Designing a minibinder against a response regulator

A histidine, able to offer both a flat ring and hydrogen bonds, sits among largely hydrophobic side chains on our target, a response regulator transcription factor from Comamonadaceae. The binder is a helical protein of 92 residues. All structures and effects described here come from computation, not from experiment.

Target sequence: MRPSREGLLAVDVLLVEDLRNVQAAMVDMLHGLGDYRVVATISTEAEALAWLDQHPGAWGLAVIDLVLDQGSGMSVIMRCRKTAPDARVVVFSNFVSPVIRAHCLKLGADAAFDKNSELSEFAEYCAHLSPHAKRPQPSA

Starting binder: NEGLDEEDVKFAKAVLELLENTPKSEISKDDLREMLRDVLRLYERVDAIYDRRKEERRRRGRSEEDEEEDEEEEEFLNKLVMIILMIEKYLQ

Modelled complex:
């Protein structure tokens, strides 16, 4: 009987967030919520798109800030869906109004949460997310 | 013709240029709230129009030209959403 490796049970996370102190806090939070391993912390749209193109299917959860100093998180959502159709994409950003949330879902996000008012909801979503279950597949 | 409405594009461009070229401290909160209301109304209207167009294109069997039209409309919606985010950030 082989000992299990903790890294083999973890879901690999792409984190797209431009502020280093927020990146660090998010990494700590995700590691504390369960079976997550942050494998990339990326600050710009261009870097995120390049990373996604180079690592198709290499991650199970993306956590995306819409507001980036250089670029937009909306393009990142769309590229996530294109490069990893079975992975989960969650928006965690300031200024997530109902219109913004609805738009993110149309682009392919699985959920969207406001950093200022929905931190607990974000944490609960991530804690209850099944790390190995594929995204439900809607009828195309 | 189904392209983007010229007045809608012109309005979005004018708002974006104002936000990019005017220091945040020089735009009143009331002006920002009015702009937000106007851009939200624009977003809701064109989103509904583009949804209907996308469904019609889907029903008739989408061509490559339809694919380009869908992308152009999606890009405009994304630009409106970015403008909304900029205004909300300025209102902080």

The histidine is the target's His103. Binder helix 2 meets it, along with nearby Val99 and Lys106. Binder helix 3 runs from the target's Met78 and Leu107, past Met74, His103 and Ile100, to loops bearing Leu66 and Phe95. Each trial is made on the best design so far, the template, and compared with it. Substitutions always refer to the binder.

The first trial alters the binder by N78H, and its predicted grip on the target is greatly loosened. Asn78, in helix 3, lies against the target's Met74 and hydrogen-bonds to His103. With histidine there, the binder cannot be placed reliably, perhaps because a ring fits poorly where the small amide sat.

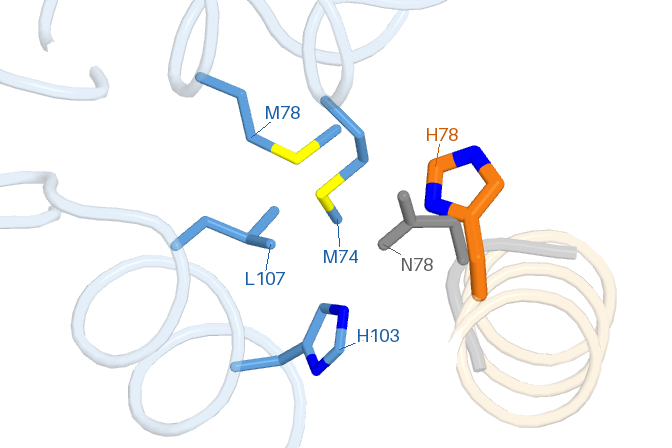
N78H near target Met74 and His103, with the old side chain gray, the new one orange and target residues blue. Only one of the repeated predictions is pictured each time, with dashes for its possible hydrogen bonds; the description keeps to bonds found in a majority of the models.

For M82S, the predicted outcome is essentially no change in affinity. Binder Met82, in helix 3, rests on the target's Ser72 and Met74, which the short serine only grazes. That packing seems to contribute little, and the starting design remains the template.

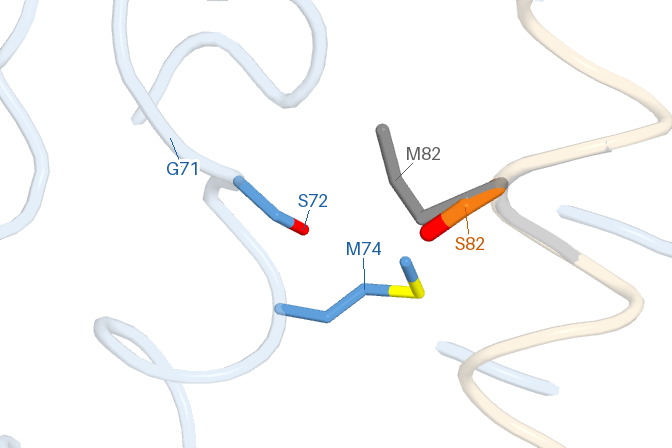
M82S beside target Ser72 and Met74.

In the E74Q/V81I variant, the modelled interaction is strengthened. Both positions lie in helix 3. Binder Glu74 touches the target's Met78 and Leu107, while the uncharged glutamine keeps only Leu107. Ile81 meets the same target residues as valine did: Met74, Ile100 and His103. Removing a charge beside hydrophobic residues may help, as may filling space with an extra carbon, but we cannot divide the credit. This variant becomes the template.

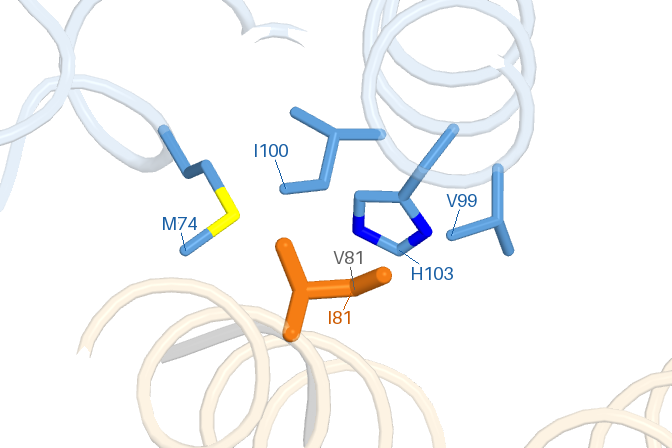
V81I among target Met74, Ile100 and His103.

By prediction, L85I/Q92A enhances recognition of the target. Leu85, in helix 3, touches the target's Leu66, Val67, Phe95 and Ile100, whereas isoleucine retains just Leu66 and Ile100. At the binder's tip, Ala92 leans on Phe95 as glutamine did. The contacts do not explain the gain, since their range actually narrows. Both substitutions are carried forward.

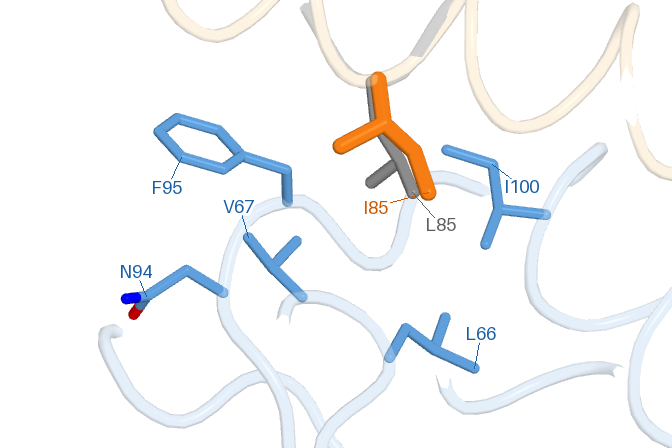
L85I with target Leu66, Val67, Phe95 and Ile100.

With E20K, computed recognition is about equal to that of the template. Position 20 is in helix 1, and neither side chain makes lasting contact with the target, which plausibly explains why reversing the charge matters so little. Glu20 stays.

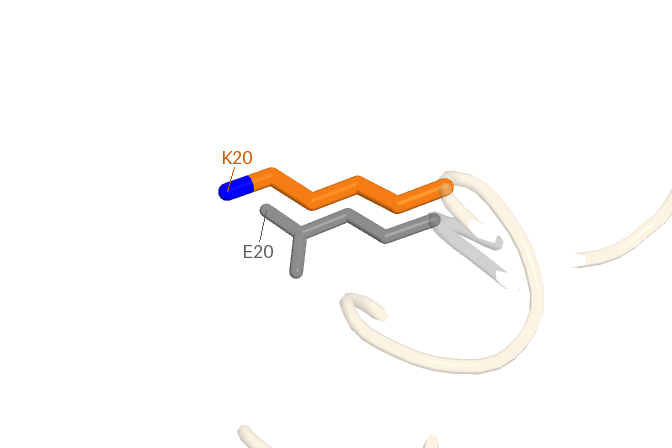
E20K, with no target residue close enough to draw.

Altering the binder by L40R/L77F loosens its predicted grip. Leu40, in helix 2, covers the target's Val99, and arginine gives up that hydrophobic contact. In helix 3, Leu77 only brushes the target's His103, while phenylalanine lies against both His103 and Lys106. Binder Ile81 also gains Val99, but Gln74 loses Leu107. The new packing apparently fails to offset the losses, and the pair is dropped.

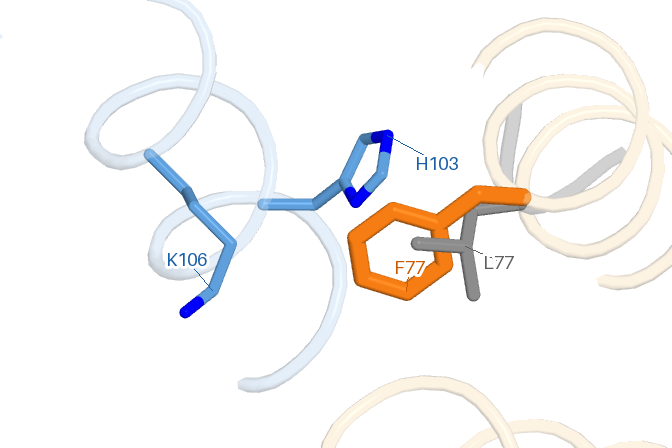
L77F beside target His103 and Lys106.

For Y43W/L77P, the prediction is a large loss of affinity. Tyr43, in helix 2, contacts the target's Val99 and His103 and hydrogen-bonds to the latter. Tryptophan preserves the packing but not the bond. Pro77 skims His103 as leucine did, but proline lacks the backbone NH that a helix needs. Either change could be costly, and a new salt bridge from binder Glu71 to target Lys82 does not rescue the variant.

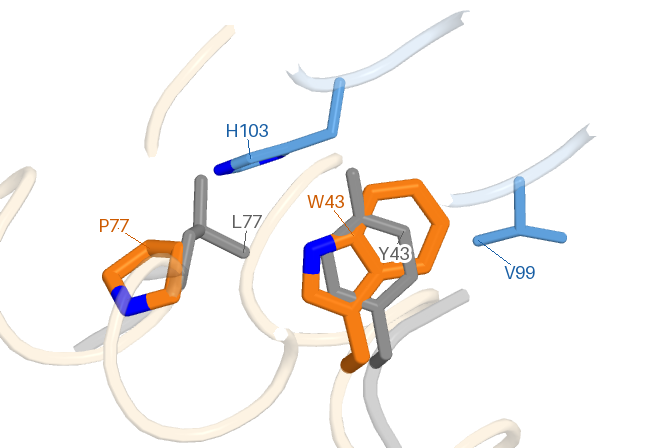
Y43W/L77P with target Val99 and His103.

In the D47A/N78S variant, the modelled interaction is greatly weakened. Asp47, in helix 2, forms a salt bridge with the target's Lys106, which alanine cannot do. Ser78 still touches the target's Met74 and bonds to His103, and the bridge from binder Glu71 to target Lys82 reappears. The lost charge pair is an obvious suspect, but the shorter side chain at 78 may share the blame.

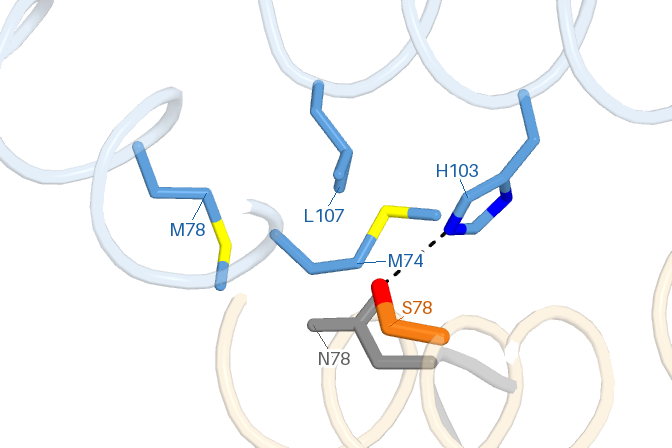
N78S near target Met74 and His103.

According to the calculation, Q74M/N78V severely impairs recognition. Binder Gln74 had contacted the target's Leu107, and Asn78 its Met74 and His103, but the variant finds no dependable position on the target. Although both replacements are hydrophobic, like much of this surface, valine cannot hydrogen-bond to His103 through its side chain, which is a possible cause.

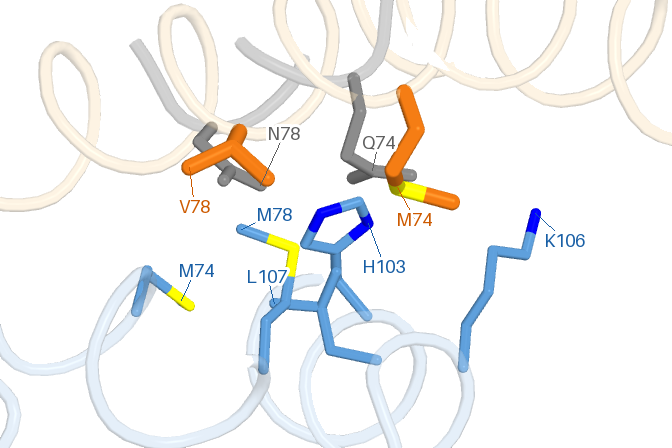
Q74M/N78V with target Met74, Met78, His103 and Leu107.

With N78S/E88T, predicted recognition is far poorer than in the template. Ser78 again keeps the asparagine's contacts, and binder Glu71 again pairs with target Lys82. Late in helix 3, the template's Glu88 hydrogen-bonds to the target's Ser97, and threonine trades this for contact with Phe95. Both variants carrying Ser78 fare badly, suggesting that a bond to His103 is not sufficient, though each also loses a polar contact elsewhere.

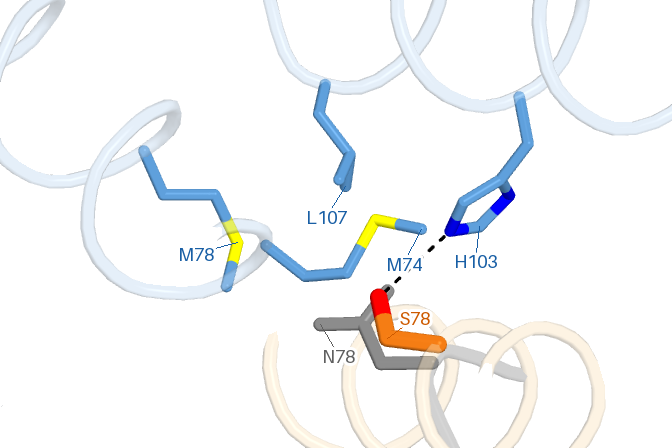
N78S with target Met74, Met78, His103 and Leu107.

The binder is next altered by L77M/I85V, and its computed grip is greatly loosened. Met77, like leucine, hardly reaches the target's His103. Val85 holds the target's Ile100 but loses Leu66, while binder Ile81 gains Val99 and Ile84 gains Ile100. Valine may be too short to span this hydrophobic patch, although an effect of Met77 cannot be excluded.

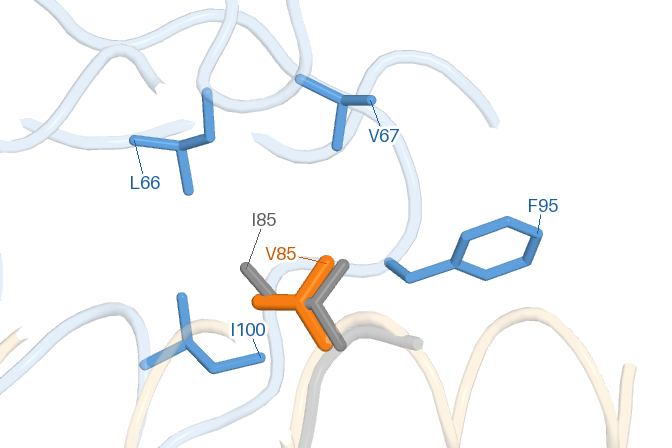
I85V near target Leu66 and Ile100.

For I85Q/A92G, the predicted outcome is a loss of affinity. Gln85 keeps the target's Ile100 and hydrogen-bonds to the backbone of Asn94 and Phe95, but gives up Leu66. Gly92, lacking a side chain, lets go of Phe95, and binder Met82 slips off target Met74. The added bonds seem a poor exchange for hydrophobic packing, and the template stands.

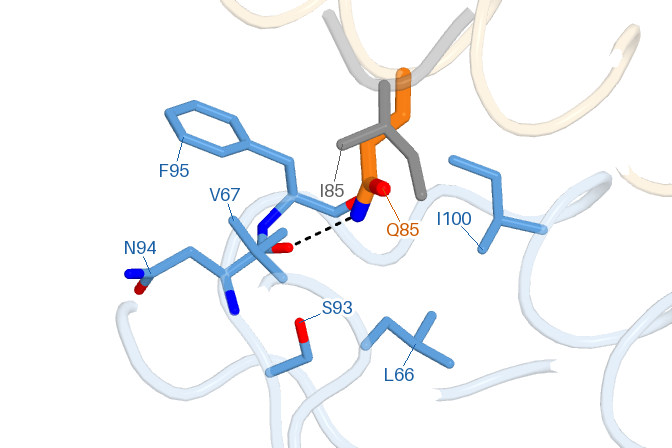
I85Q with target Leu66, Asn94, Phe95 and Ile100.

In the L40A/Q74P variant, the modelled interaction is weakened. Ala40 no longer reaches the target's Val99, and Pro74 contacts the target's Met78 instead of Leu107, while possibly straining helix 3. Both replacements of Leu40 lose Val99 and accompany a predicted decline, although neither is tested alone.

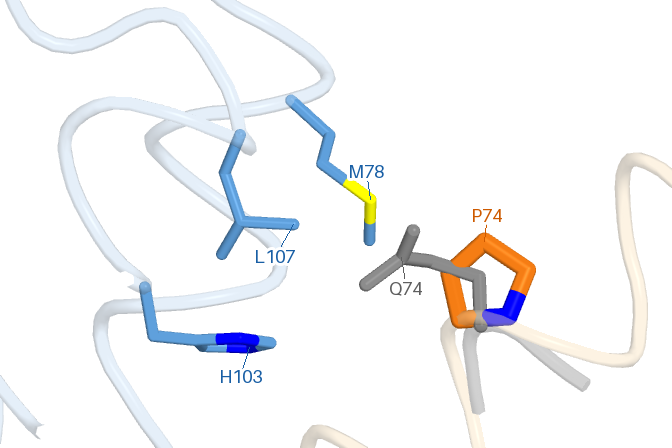
Q74P near target Met78 and Leu107.

The calculation indicates that E88Q enhances recognition. Glutamine keeps the glutamate's hydrogen bond to the target's Ser97 and adds one to the backbone of Phe95, while binder Ile84 settles against Ile100. Unlike a carboxylate, an amide can donate a hydrogen bond to a backbone carbonyl, a likely reason for the gain. Gln88 joins the template.

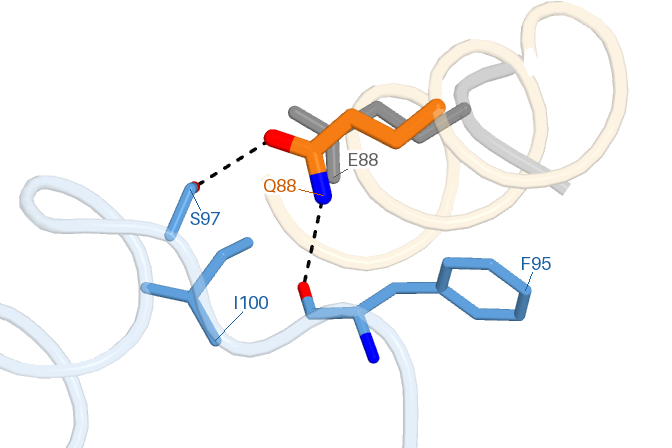
E88Q beside target Phe95 and Ser97.

With D51S/N78P, predicted recognition is far poorer than in the template. Asp51, in helix 2, had formed a salt bridge with the target's Lys106, and Asn78 had bonded to His103. The variant has no trustworthy bound arrangement. Losing the charge, losing the amide and putting proline in mid-helix could each contribute.

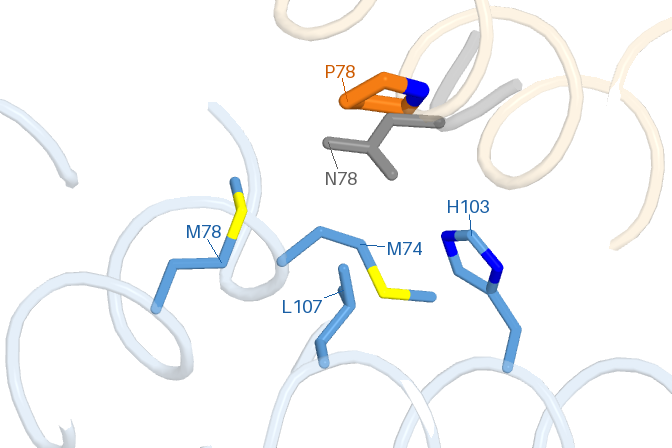
N78P near target Met74 and His103.

Altering the binder by K10A/R37A leaves its predicted grip about as it was. Lys10 in helix 1 and Arg37 in helix 2 have no persistent target partners, nor do the alanines. These charges appear dispensable for the interface, and the template is unchanged.

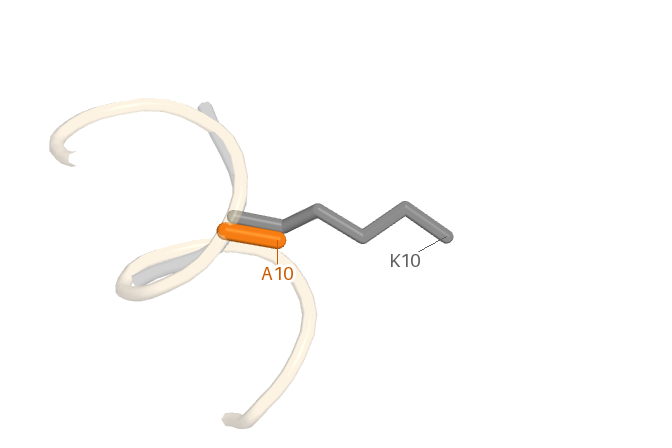
K10A, with no target residue within drawing range.

For L77A/K89P, the prediction is a loss of affinity. Ala77 grazes the target's His103 as leucine did, and Pro89 touches Phe95 as lysine did, so the contacts offer no explanation. Proline may disturb the end of helix 3, or alanine may support the binder's fold less well.

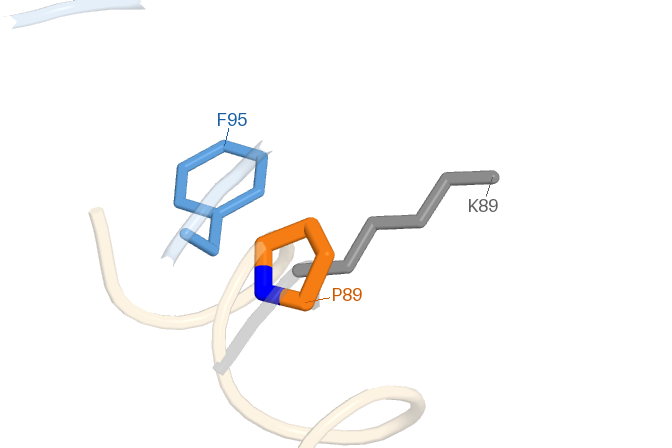
K89P next to target Phe95.

In the Y43F/Q88D variant, the modelled interaction is greatly weakened. Phe43 retains the target's Val99 and His103 but lacks the hydroxyl that bonded to the histidine. Asp88, shorter and charged, touches the target's Phe95 but loses the bonds to its backbone and to Ser97. The lost hydrogen bonds probably matter, though the two sites cannot be weighed separately.

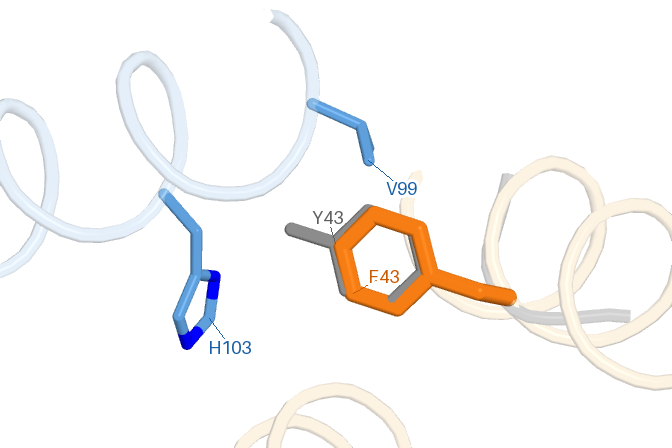
Y43F with target Val99 and His103.

By computation, Q74H impairs recognition. In the current template, binder Gln74 contacts the target's Met78 and Leu107, and histidine does the same. The contacts leave the decline unexplained, though a rigid ring may fit less comfortably than a flexible amide. Gln74 is retained.

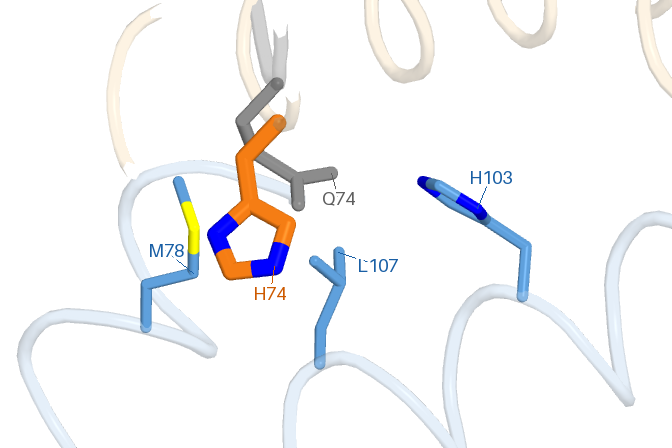
Q74H beside target Met78 and Leu107.

The best design overall carries E74Q/V81I/L85I/E88Q/Q92A. It is predicted to bind far better than the starting design, with a confidently modelled interface.

Final binder: NEGLDEEDVKFAKAVLELLENTPKSEISKDDLREMLRDVLRLYERVDAIYDRRKEERRRRGRSEEDEEEDEEEQEFLNKLIMIIIMIQKYLA

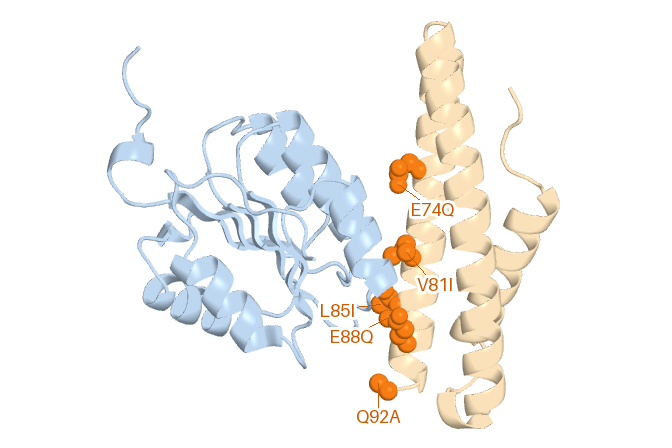
The final complex, with the target pale blue, the binder pale orange and side chains that differ from the start as orange spheres.

The predictions favor a binder that hydrogen-bonds to the target's His103 through Tyr43 and Asn78, and meets Lys106 with acidic side chains at 47 and 51. Around these polar contacts they favor hydrophobic ones: Leu40 on the target's Val99, Ile81 against Met74, Ile100 and His103, and Ile85 spanning Leu66 and Ile100. Glutamine suits binder position 74, beside the target's Met78 and Leu107, and position 88, where it bonds to Ser97 and the Phe95 backbone. Alanine at 92 suffices to touch Phe95. Binder positions 10, 20, 37 and 82 appear tolerant.

Much of this rests on paired substitutions, with the most direct evidence at 74, 78 and 88. The predictions argue against replacing Asn78, removing the Tyr43 hydroxyl or either aspartate, using short or polar side chains at 40 and 85, putting histidine at 74, and introducing proline into helix 3.